# Fitting a nanobody to a helix and sheet surface of the putative esterase DR_2406

How do you grip a surface where small nonpolar patches sit among charged and polar side chains? That is the problem at this site on the putative esterase DR_2406, where helices lie beside beta strands. A nanobody has to cover the exposed carbon without stranding polar groups away from water or a partner.

Target sequence: MTLHPDLALPSPEDFEQLSPEALAARMNGPEGQGLPGTLGARLGIRYVSMARERVVATMPVEGNRQPAGRLHGGATLALAEELASVGSWLNLDPQRQVAVGVDLNGTHVRGVSEGHVTAEARLSYRGRSLMVWEIEMKDEKGRTTSLCRCTCNVISMGA

Starting nanobody: EVQLLESGGGEVQPGGSLRLSCAASGFTFSDSSMSWYRQAPGKQREWVSTILPFGLTFYAESVKGRFTISRDNAKNTLYLQMSSLRAEDTAVYYCAKLKSPGGTRVSLDDYYWGQGTLVTVKP

A model of the two together, with the target as the first chain:
Amino acid sequence: MTLHPDLALPSPEDFEQLSPEALAARMNGPEGQGLPGTLGARLGIRYVSMARERVVATMPVEGNRQPAGRLHGGATLALAEELASVGSWLNLDPQRQVAVGVDLNGTHVRGVSEGHVTAEARLSYRGRSLMVWEIEMKDEKGRTTSLCRCTCNVISMGA
Amino acid sequence: EVQLLESGGGEVQPGGSLRLSCAASGFTFSDSSMSWYRQAPGKQREWVSTILPFGLTFYAESVKGRFTISRDNAKNTLYLQMSSLRAEDTAVYYCAKLKSPGGTRVSLDDYYWGQGTLVTVKP
Repeated sequence: MTLHPDLALPSPEDFEQLSPEALAARMNGPEGQGLPGTLGARLGIRYVSMARERVVATMPVEGNRQPAGRLHGGATLALAEELASVGSWLNLDPQRQVAVGVDLNGTHVRGVSEGHVTAEARLSYRGRSLMVWEIEMKDEKGRTTSLCRCTCNVISMGA
Repeated sequence: EVQLLESGGGEVQPGGSLRLSCAASGFTFSDSSMSWYRQAPGKQREWVSTILPFGLTFYAESVKGRFTISRDNAKNTLYLQMSSLRAEDTAVYYCAKLKSPGGTRVSLDDYYWGQGTLVTVKP
């Protein structure tokens, strides 16, 4: 498996020396374009902070609307899975292991018509082969818009 | 022009407390994440704590439970309340703002830094 050429996962030393915001900035690219050719880039996902147990990112409503003009619930679920996947990778040796999403669910409790949502993913369970993330989405006023959960499976890549 | 000016450093006994301040100007403070870093003699500068624009906070493991980061957006001021200070907390403390929210090889060179304020915890 070959990781995206612009992906720069933090080393153990990076976690000691750099702020979560600095670690997140590496995911956004120098122009804020994200990782070219990925769904996260197409959705406009911007990382705000990255820590092993907590990842924060935003996603704009514009470009992600459903036909009635509100933020698409499916785009929100894609954001949740993105953060759970990235968060899981922060906890693995990327030369030996990968994490893949195996379950994703969400409950949308408030519509969003403009601006962006902020997603906070928290690691709620870490086992040998599974990581479970809980992701809360908030609008610009800090009100909860969606509650999501994503389970990732840890797979060894062999020797 | 981004300017960061730290204050509040000094000498304290082990177990003591200090409150550091950082006066910020030249950017929209309320929209920015802000960080504290520190550098002990002979060591590399290391991250201490970060606060996001909407108030979410992060701490290095070595300071969790002892240090509290906060901000006053009306005064453009960042704070670090330090408690239960130990000899290993002796360092120059720096207020920091990341230059850009995106980059390929973000490092310590990608921050705006203040001049620092010295904290000395006596043995």

None of these binders has been made or assayed, so all structures and outcomes are predictions. Numbering runs sequentially along each chain and follows no antibody scheme. Each round makes two replacements in the parent, meaning the best design so far, which limits what can be pinned on either.

## Round 1: L to I at position 56, F to N at position 58

In the binder's CDR2, L56 rests against target R54 and E120, while F58 covers target P20, S49, A51 and R54. With isoleucine and asparagine in their places, the result is a predicted looser binder than the parent.

I56 keeps only target R54. N58 still meets target P20 and hydrogen bonds to S49 and R54, and binder W47 gains a backbone bond to target Q17. The new bonds probably cannot repay the loss of a broad aromatic face.

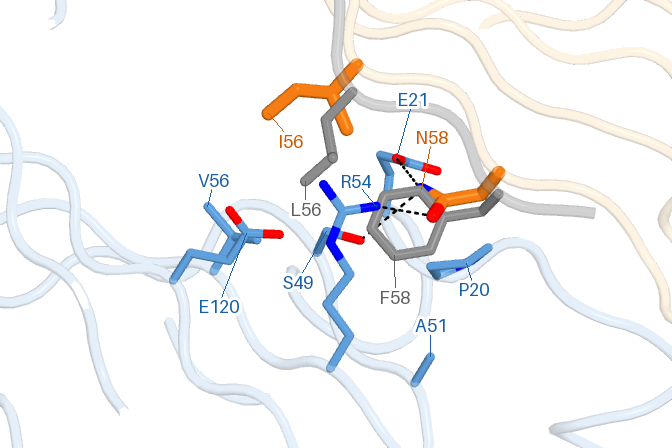
F to N at position 58 and L to I at position 56, old side chains gray and new orange, with target residues including P20, S49 and R54 in blue. Throughout, dashed lines are the polar contacts of just the one model drawn; the description keeps to bonds found in a majority of the models.

## Round 2: F to W at position 58, G to I at position 103

Binder F58 spans the target patch around P20 and A51, and G103 in CDR3 bonds backbone to backbone with target A25 and G29. The predicted effect of enlarging both is severe impairment.

The variant cannot be placed reliably on the target. Tryptophan may be too large, or isoleucine may disfavor a backbone shape that glycine allows.

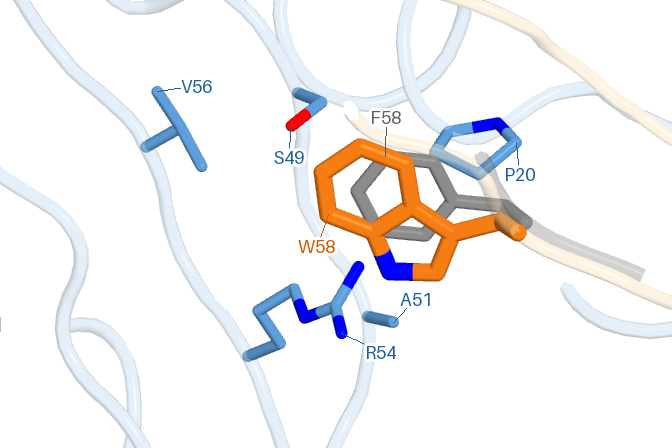
F to W at position 58, with target P20, S49, A51 and R54.

## Round 3: L to I at position 56, G to M at position 102

Binder L56 lies on target R54 and E120, whereas G102 only grazes target A25, N28, G29 and P30. Predicted affinity for this variant goes up, and it becomes the parent.

I56 keeps leucine's partners, and M102 reaches across target P30, E31 and G32. Binder L52 gains target V56 and Y111 leans onto target S19, while L108 eases off target L18. Added coverage by methionine is a plausible reason, though its effect is not isolated.

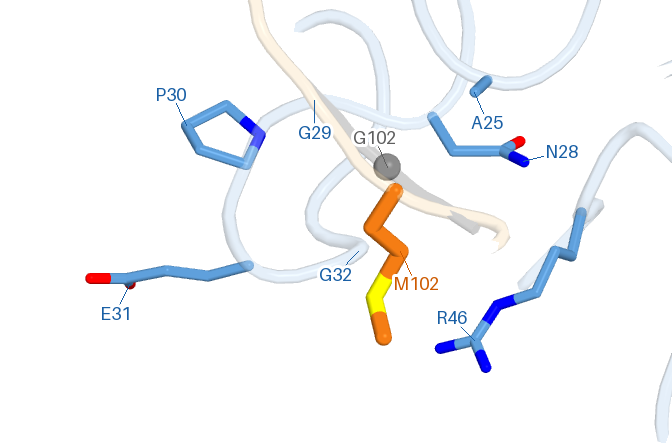
G to M at position 102, with target P30, E31 and G32.

## Round 4: T to F at position 50, M to K at position 102

Binder T50 sits against target P20, and M102 covers target P30 through G32. Given phenylalanine and lysine, the variant is expected to fall far short of the parent in binding.

F50 touches target P20, E21 and S49, but binder S33 loses target E21, and K102 merely brushes target P30. The ring may crowd the glutamate, while lysine probably prefers water to the surface methionine covers.

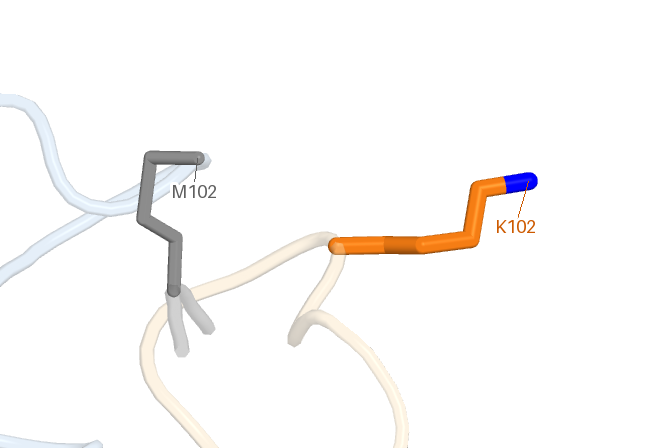
M to K at position 102, with the parent laid onto the variant's pose.

## Round 5: T to N at position 50, S to L at position 107

Binder T50 contacts target P20, while S107 skims target L18. Evaluating asparagine and leucine here gives a much looser predicted binder than the parent.

No dependable bound structure emerges. Threonine's methyl group may suit the proline ring better than an amide does, but leucine could equally be disturbing CDR3.

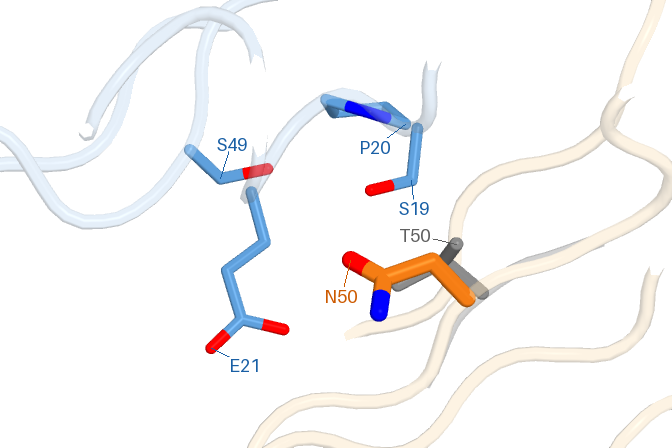
T to N at position 50, with target S19, P20, E21 and S49.

## Round 6: S to R at position 33, L to Y at position 52

Binder S33 in CDR1 touches target E21, and L52 lies across target V48, S49 and V56. For arginine and tyrosine, the forecast is a major loss of binding.

The binding geometry is unresolved. Arginine beside glutamate suggests a salt bridge, but where serine already reaches the target, a long side chain may have no room. Tyrosine may add to the crowding.

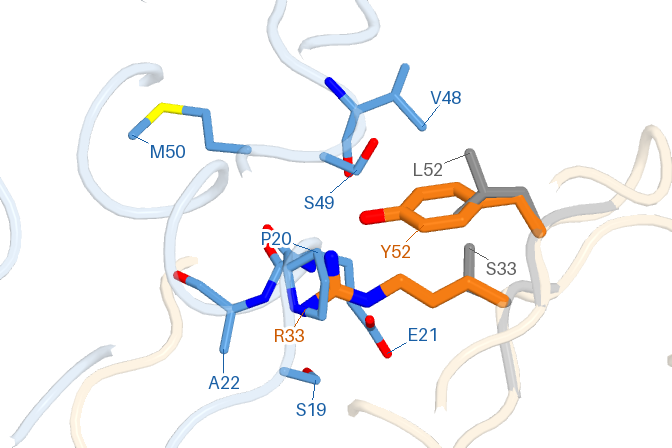
L to Y at position 52 and S to R at position 33, laid onto the parent's pose near target E21, V48 and S49.

## Round 7: I to N at position 56, P to Y at position 101

Binder I56 leans on target R54 and E120, and the backbone of P101 bonds to target N28. Predicted affinity for the variant drops sharply.

Its placement is too uncertain to read contacts from. Asparagine may be a poor partner for the carbon stems of those charged side chains, and tyrosine could reshape CDR3.

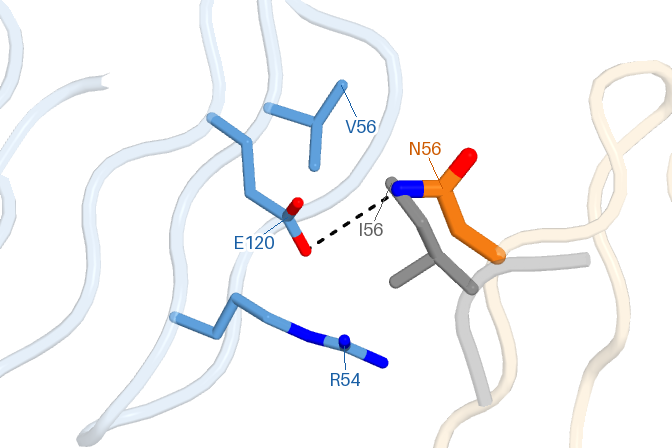
I to N at position 56, with target R54, V56 and E120.

## Round 8: L to I at position 52, L to M at position 98

Binder L52 meets target V48, S49 and V56, and L98 meets target E21 and A22. With isoleucine and methionine, the variant is expected to bind less well than the parent.

M98 keeps the same partners, but I52 retains only target V56, and CDR3 loses contacts with target S19, N28 and P30. Branching nearer the backbone may cost position 52 its reach across the strand.

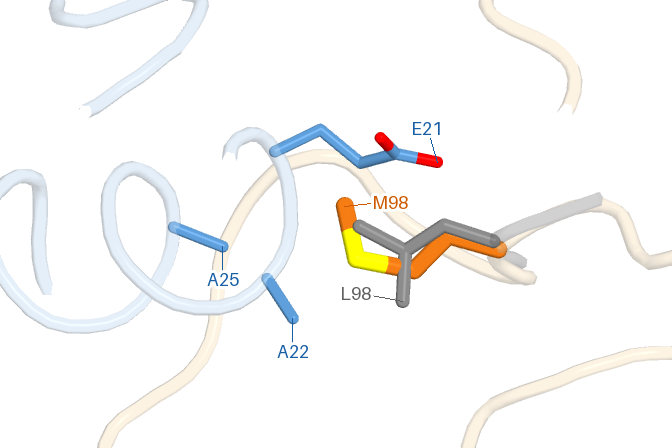
L to M at position 98, with target E21, A22 and A25.

## Round 9: V to L at position 106, L to D at position 108

Binder V106 nestles against target A22 and R26, with a backbone bond to the latter, while L108 hardly reaches target Q17 and L18. Testing leucine and aspartate yields a binder modelled as looser than the parent.

L106 keeps only target A22, D108 finds no lasting partner, and binder Y111 loses part of its hold on target S19. A shift in CDR3 could account for these losses.

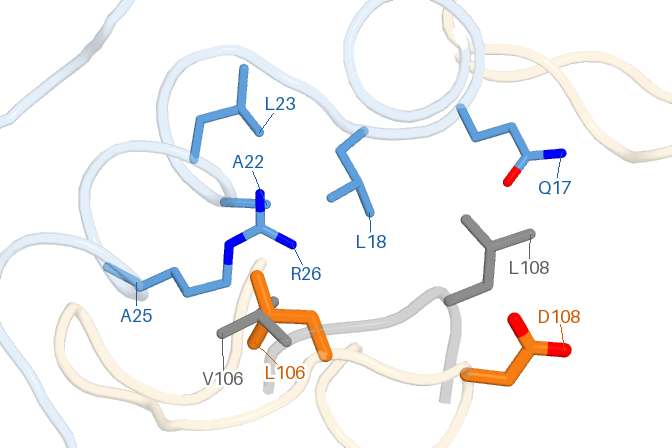
V to L at position 106 and L to D at position 108, with target L18, A22 and R26.

## Round 10: S to R at position 33, Y to M at position 111

Binder S33 adjoins target E21. Y111 lies against target S19 and A22, hydrogen bonding to the serine's side chain and backbone. The computed verdict on arginine and methionine is heavy impairment.

There is no trustworthy complex to inspect. Methionine cannot reproduce tyrosine's hydroxyl bonds, but binder R33, shared with round 6, is also suspect.

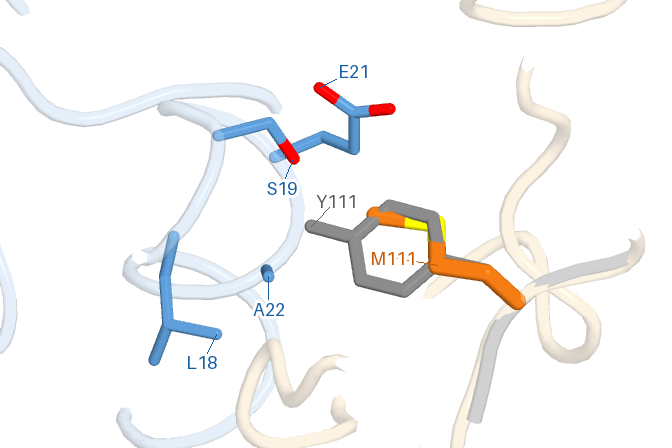
Y to M at position 111, laid onto the parent's pose near target S19 and A22.

## Round 11: I to P at position 56, S to Q at position 107

Binder I56 contacts target R54 and E120, and S107 lightly brushes target L18. Predicted affinity with proline and glutamine falls steeply.

P56 scarcely reaches target R54, Q107 adds nothing, and binder Y111 sits less snugly on target S19. Proline likely removes useful bulk and may distort CDR2.

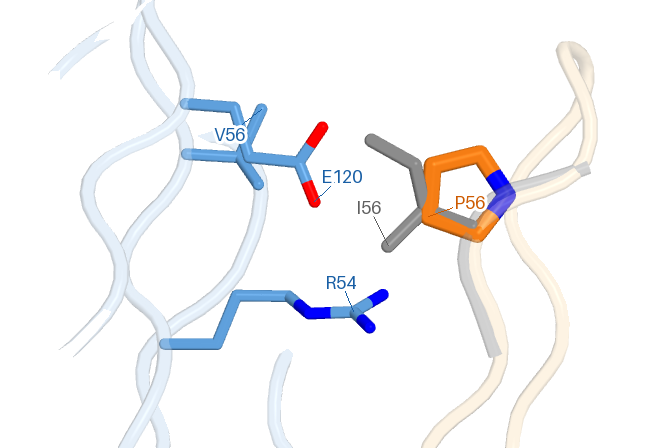
I to P at position 56, with target R54, V56 and E120.

## Round 12: S to K at position 35, Y to N at position 111

Binder S35 hydrogen bonds to target E21, and Y111 engages target S19 and A22. Given lysine and asparagine, binding is expected to fall well below the parent's.

The variant settles into no clear orientation. Lysine may be too long for serine's space, and asparagine too short to bond where tyrosine does.

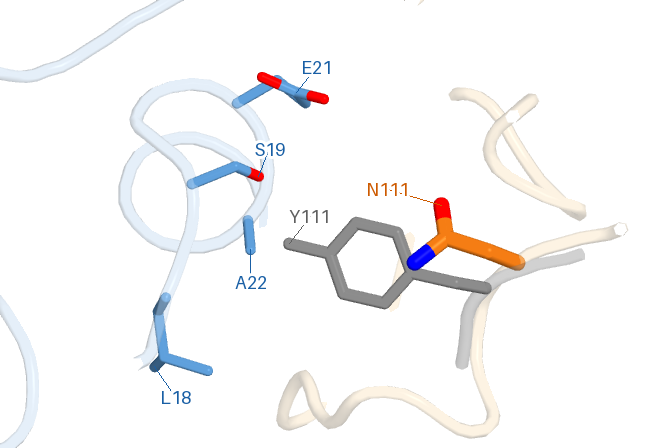
Y to N at position 111, with target L18, S19, E21 and A22.

## Round 13: F to L at position 58, S to V at position 107

Binder F58 bridges target P20 and the strand residues S49, A51 and R54, while S107 is just within reach of target L18. Leucine and valine produce a far weaker predicted binder than the parent.

The modelled arrangement is unreliable. One reading is that position 58 needs a flat ring as well as hydrophobicity, although every variant altering position 107 also fares badly.

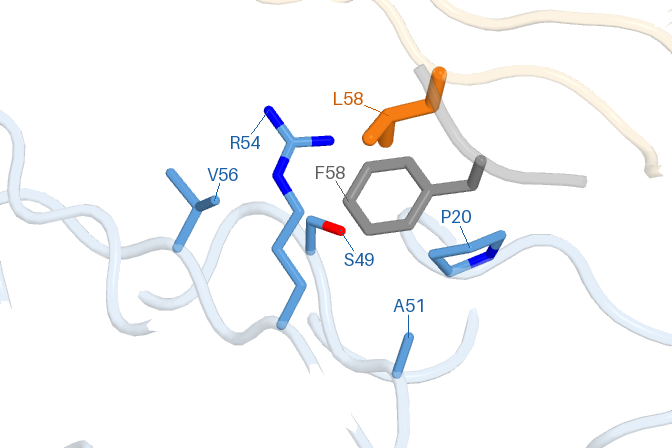
F to L at position 58, with target P20, S49, A51 and R54.

## Round 14: I to H at position 56, T to I at position 104

Binder I56 rests on target R54 and E120, and T104 grazes target R26 and P30. For histidine and isoleucine, the prediction is a large setback.

H56 touches and hydrogen bonds to target E120 but leaves R54, while I104 settles on target P30. Losing the arginine may matter, but these contacts do not explain so large a drop.

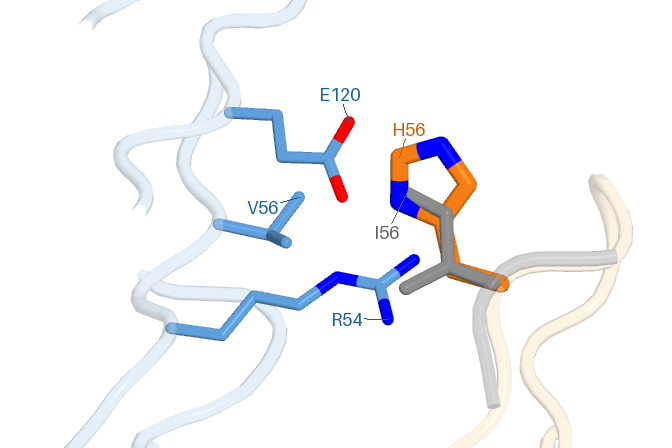
I to H at position 56, with target R54, V56 and E120.

## Round 15: F to Y at position 58, P to I at position 101

Binder F58 covers target P20, S49, A51 and R54, and P101 makes a backbone bond to target N28. Predicted affinity rises, making this variant the parent.

Y58 preserves the ring's contacts and adds a hydrogen bond to target S49. I101 has no stable target partner, and elsewhere CDR2 loses contacts with target V48, V56 and E120. Tyrosine seems the likelier contributor, though isoleucine could act through loop shape.

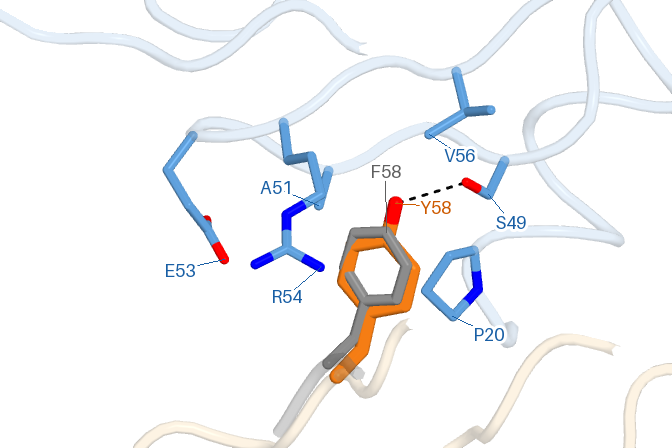
F to Y at position 58, with target P20, S49, A51 and R54.

## Round 16: L to N at position 52, M to S at position 102

In this parent, binder L52 touches only target S49, and M102 lies on target A25. Given asparagine and serine, the variant is expected to surpass the parent in binding, and both replacements carry forward.

N52 hydrogen bonds to target S49 and contacts V48, while S102 just skims target P30. Binder F54 gains target T58 and T118, and I56 gains target V56. Despite lost contacts at target Q17, L18 and A22, the amide may seat CDR2 better on the sheet.

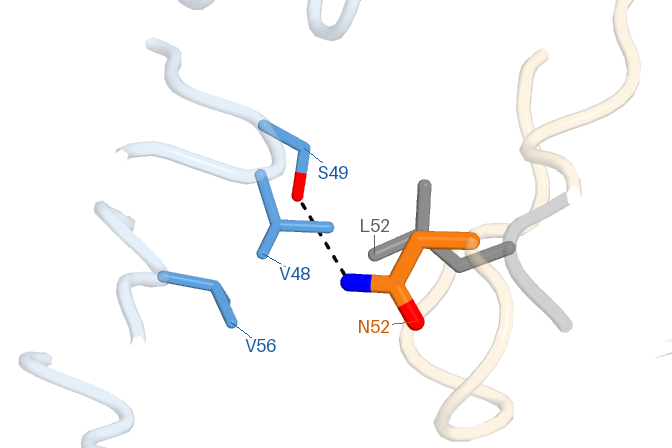
L to N at position 52, with target V48, S49 and V56.

## Round 17: F to Y at position 54, Y to W at position 111

Binder F54 lies over target V48, T58 and T118, and Y111 holds target S19. The computed outlook for tyrosine and tryptophan is much weaker binding.

No convincing binding mode appears. Tryptophan lacks the hydroxyl that probably anchors position 111, and an added hydroxyl at position 54 may lack room or a partner.

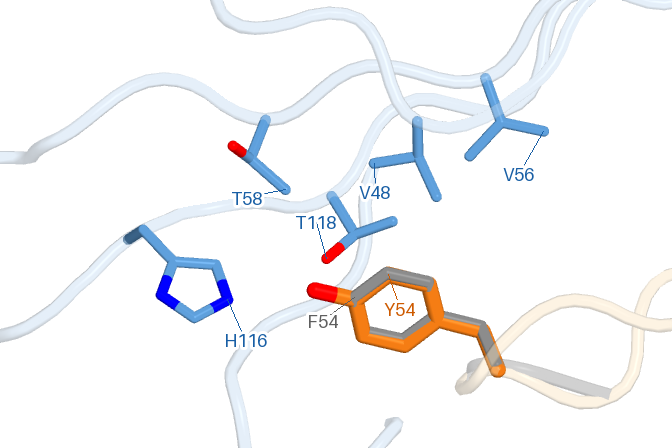
F to Y at position 54, laid onto the parent's pose near target V48, T58 and T118.

## Round 18: N to L at position 52, S to G at position 102

Binder N52 bonds to target S49 and touches V48, while S102 brushes target P30. Restoring both starting residues sends predicted affinity sharply down, so the parent stays.

L52 contacts target S49 without the hydrogen bond, and binder F54 loses target V48, T58 and T118, although contacts with target L18, A22 and R26 return. This supports the idea that asparagine positions CDR2, but glycine's flexibility may also cost something.

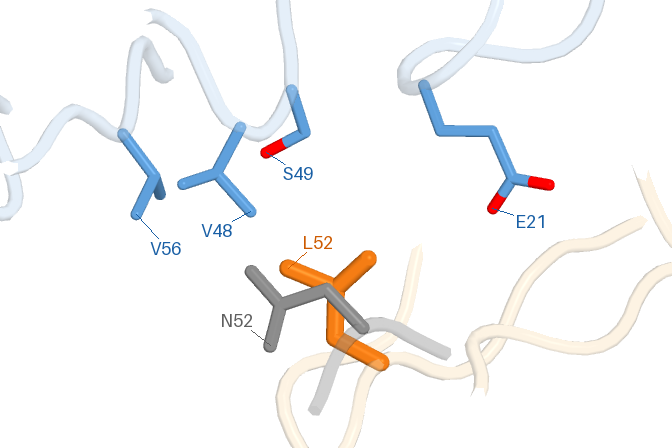
N to L at position 52, with target E21, V48, S49 and V56.

## What this target wants from a binder

The best design comes from round 16 and is predicted to bind far better than the start. It carries L to N at position 52, L to I at position 56, F to Y at position 58, P to I at position 101 and G to S at position 102.

Final sequence: EVQLLESGGGEVQPGGSLRLSCAASGFTFSDSSMSWYRQAPGKQREWVSTINPFGITYYAESVKGRFTISRDNAKNTLYLQMSSLRAEDTAVYYCAKLKSISGTRVSLDDYYWGQGTLVTVKP

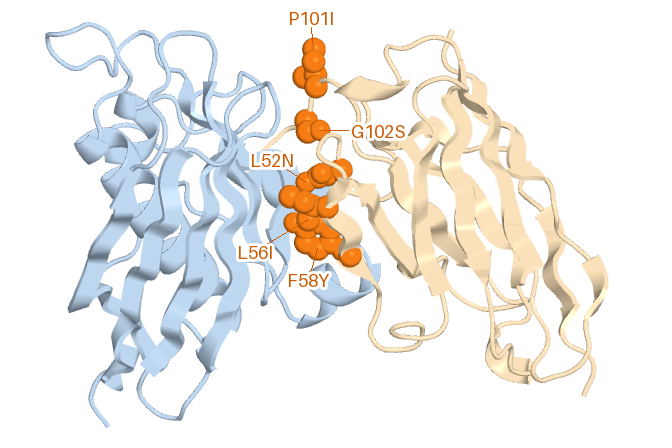
The final complex, with the target pale blue, the binder pale orange and side chains that differ from the start as orange spheres.

On the sheet, the predictions favor a CDR2 that combines close fit with hydrogen bonds to target S49. That means tyrosine at position 58, asparagine at 52, phenylalanine at 54 over target V48, T58 and T118, and an aliphatic residue such as isoleucine at 56 against target R54, V56 and E120.

On the helical side, they favor keeping the binder's small polar S33, S35 and T50 around target E21, and Y111 bonded to target S19. Framework Y37, Q44 and W47, never varied, hold the target stretch from Q17 to P20, while binder L98, T104 and V106 meet target E21, A22 and R26. Positions 101 and 102 appear not to need firm target contact.

The predictions disfavor bulky residues around target E21, even positively charged ones, along with polar residues or proline at binder position 56, removing or enlarging the ring system at 58, and replacing Y111. Each warning rests on paired replacements, so its attribution to a single position remains an inference.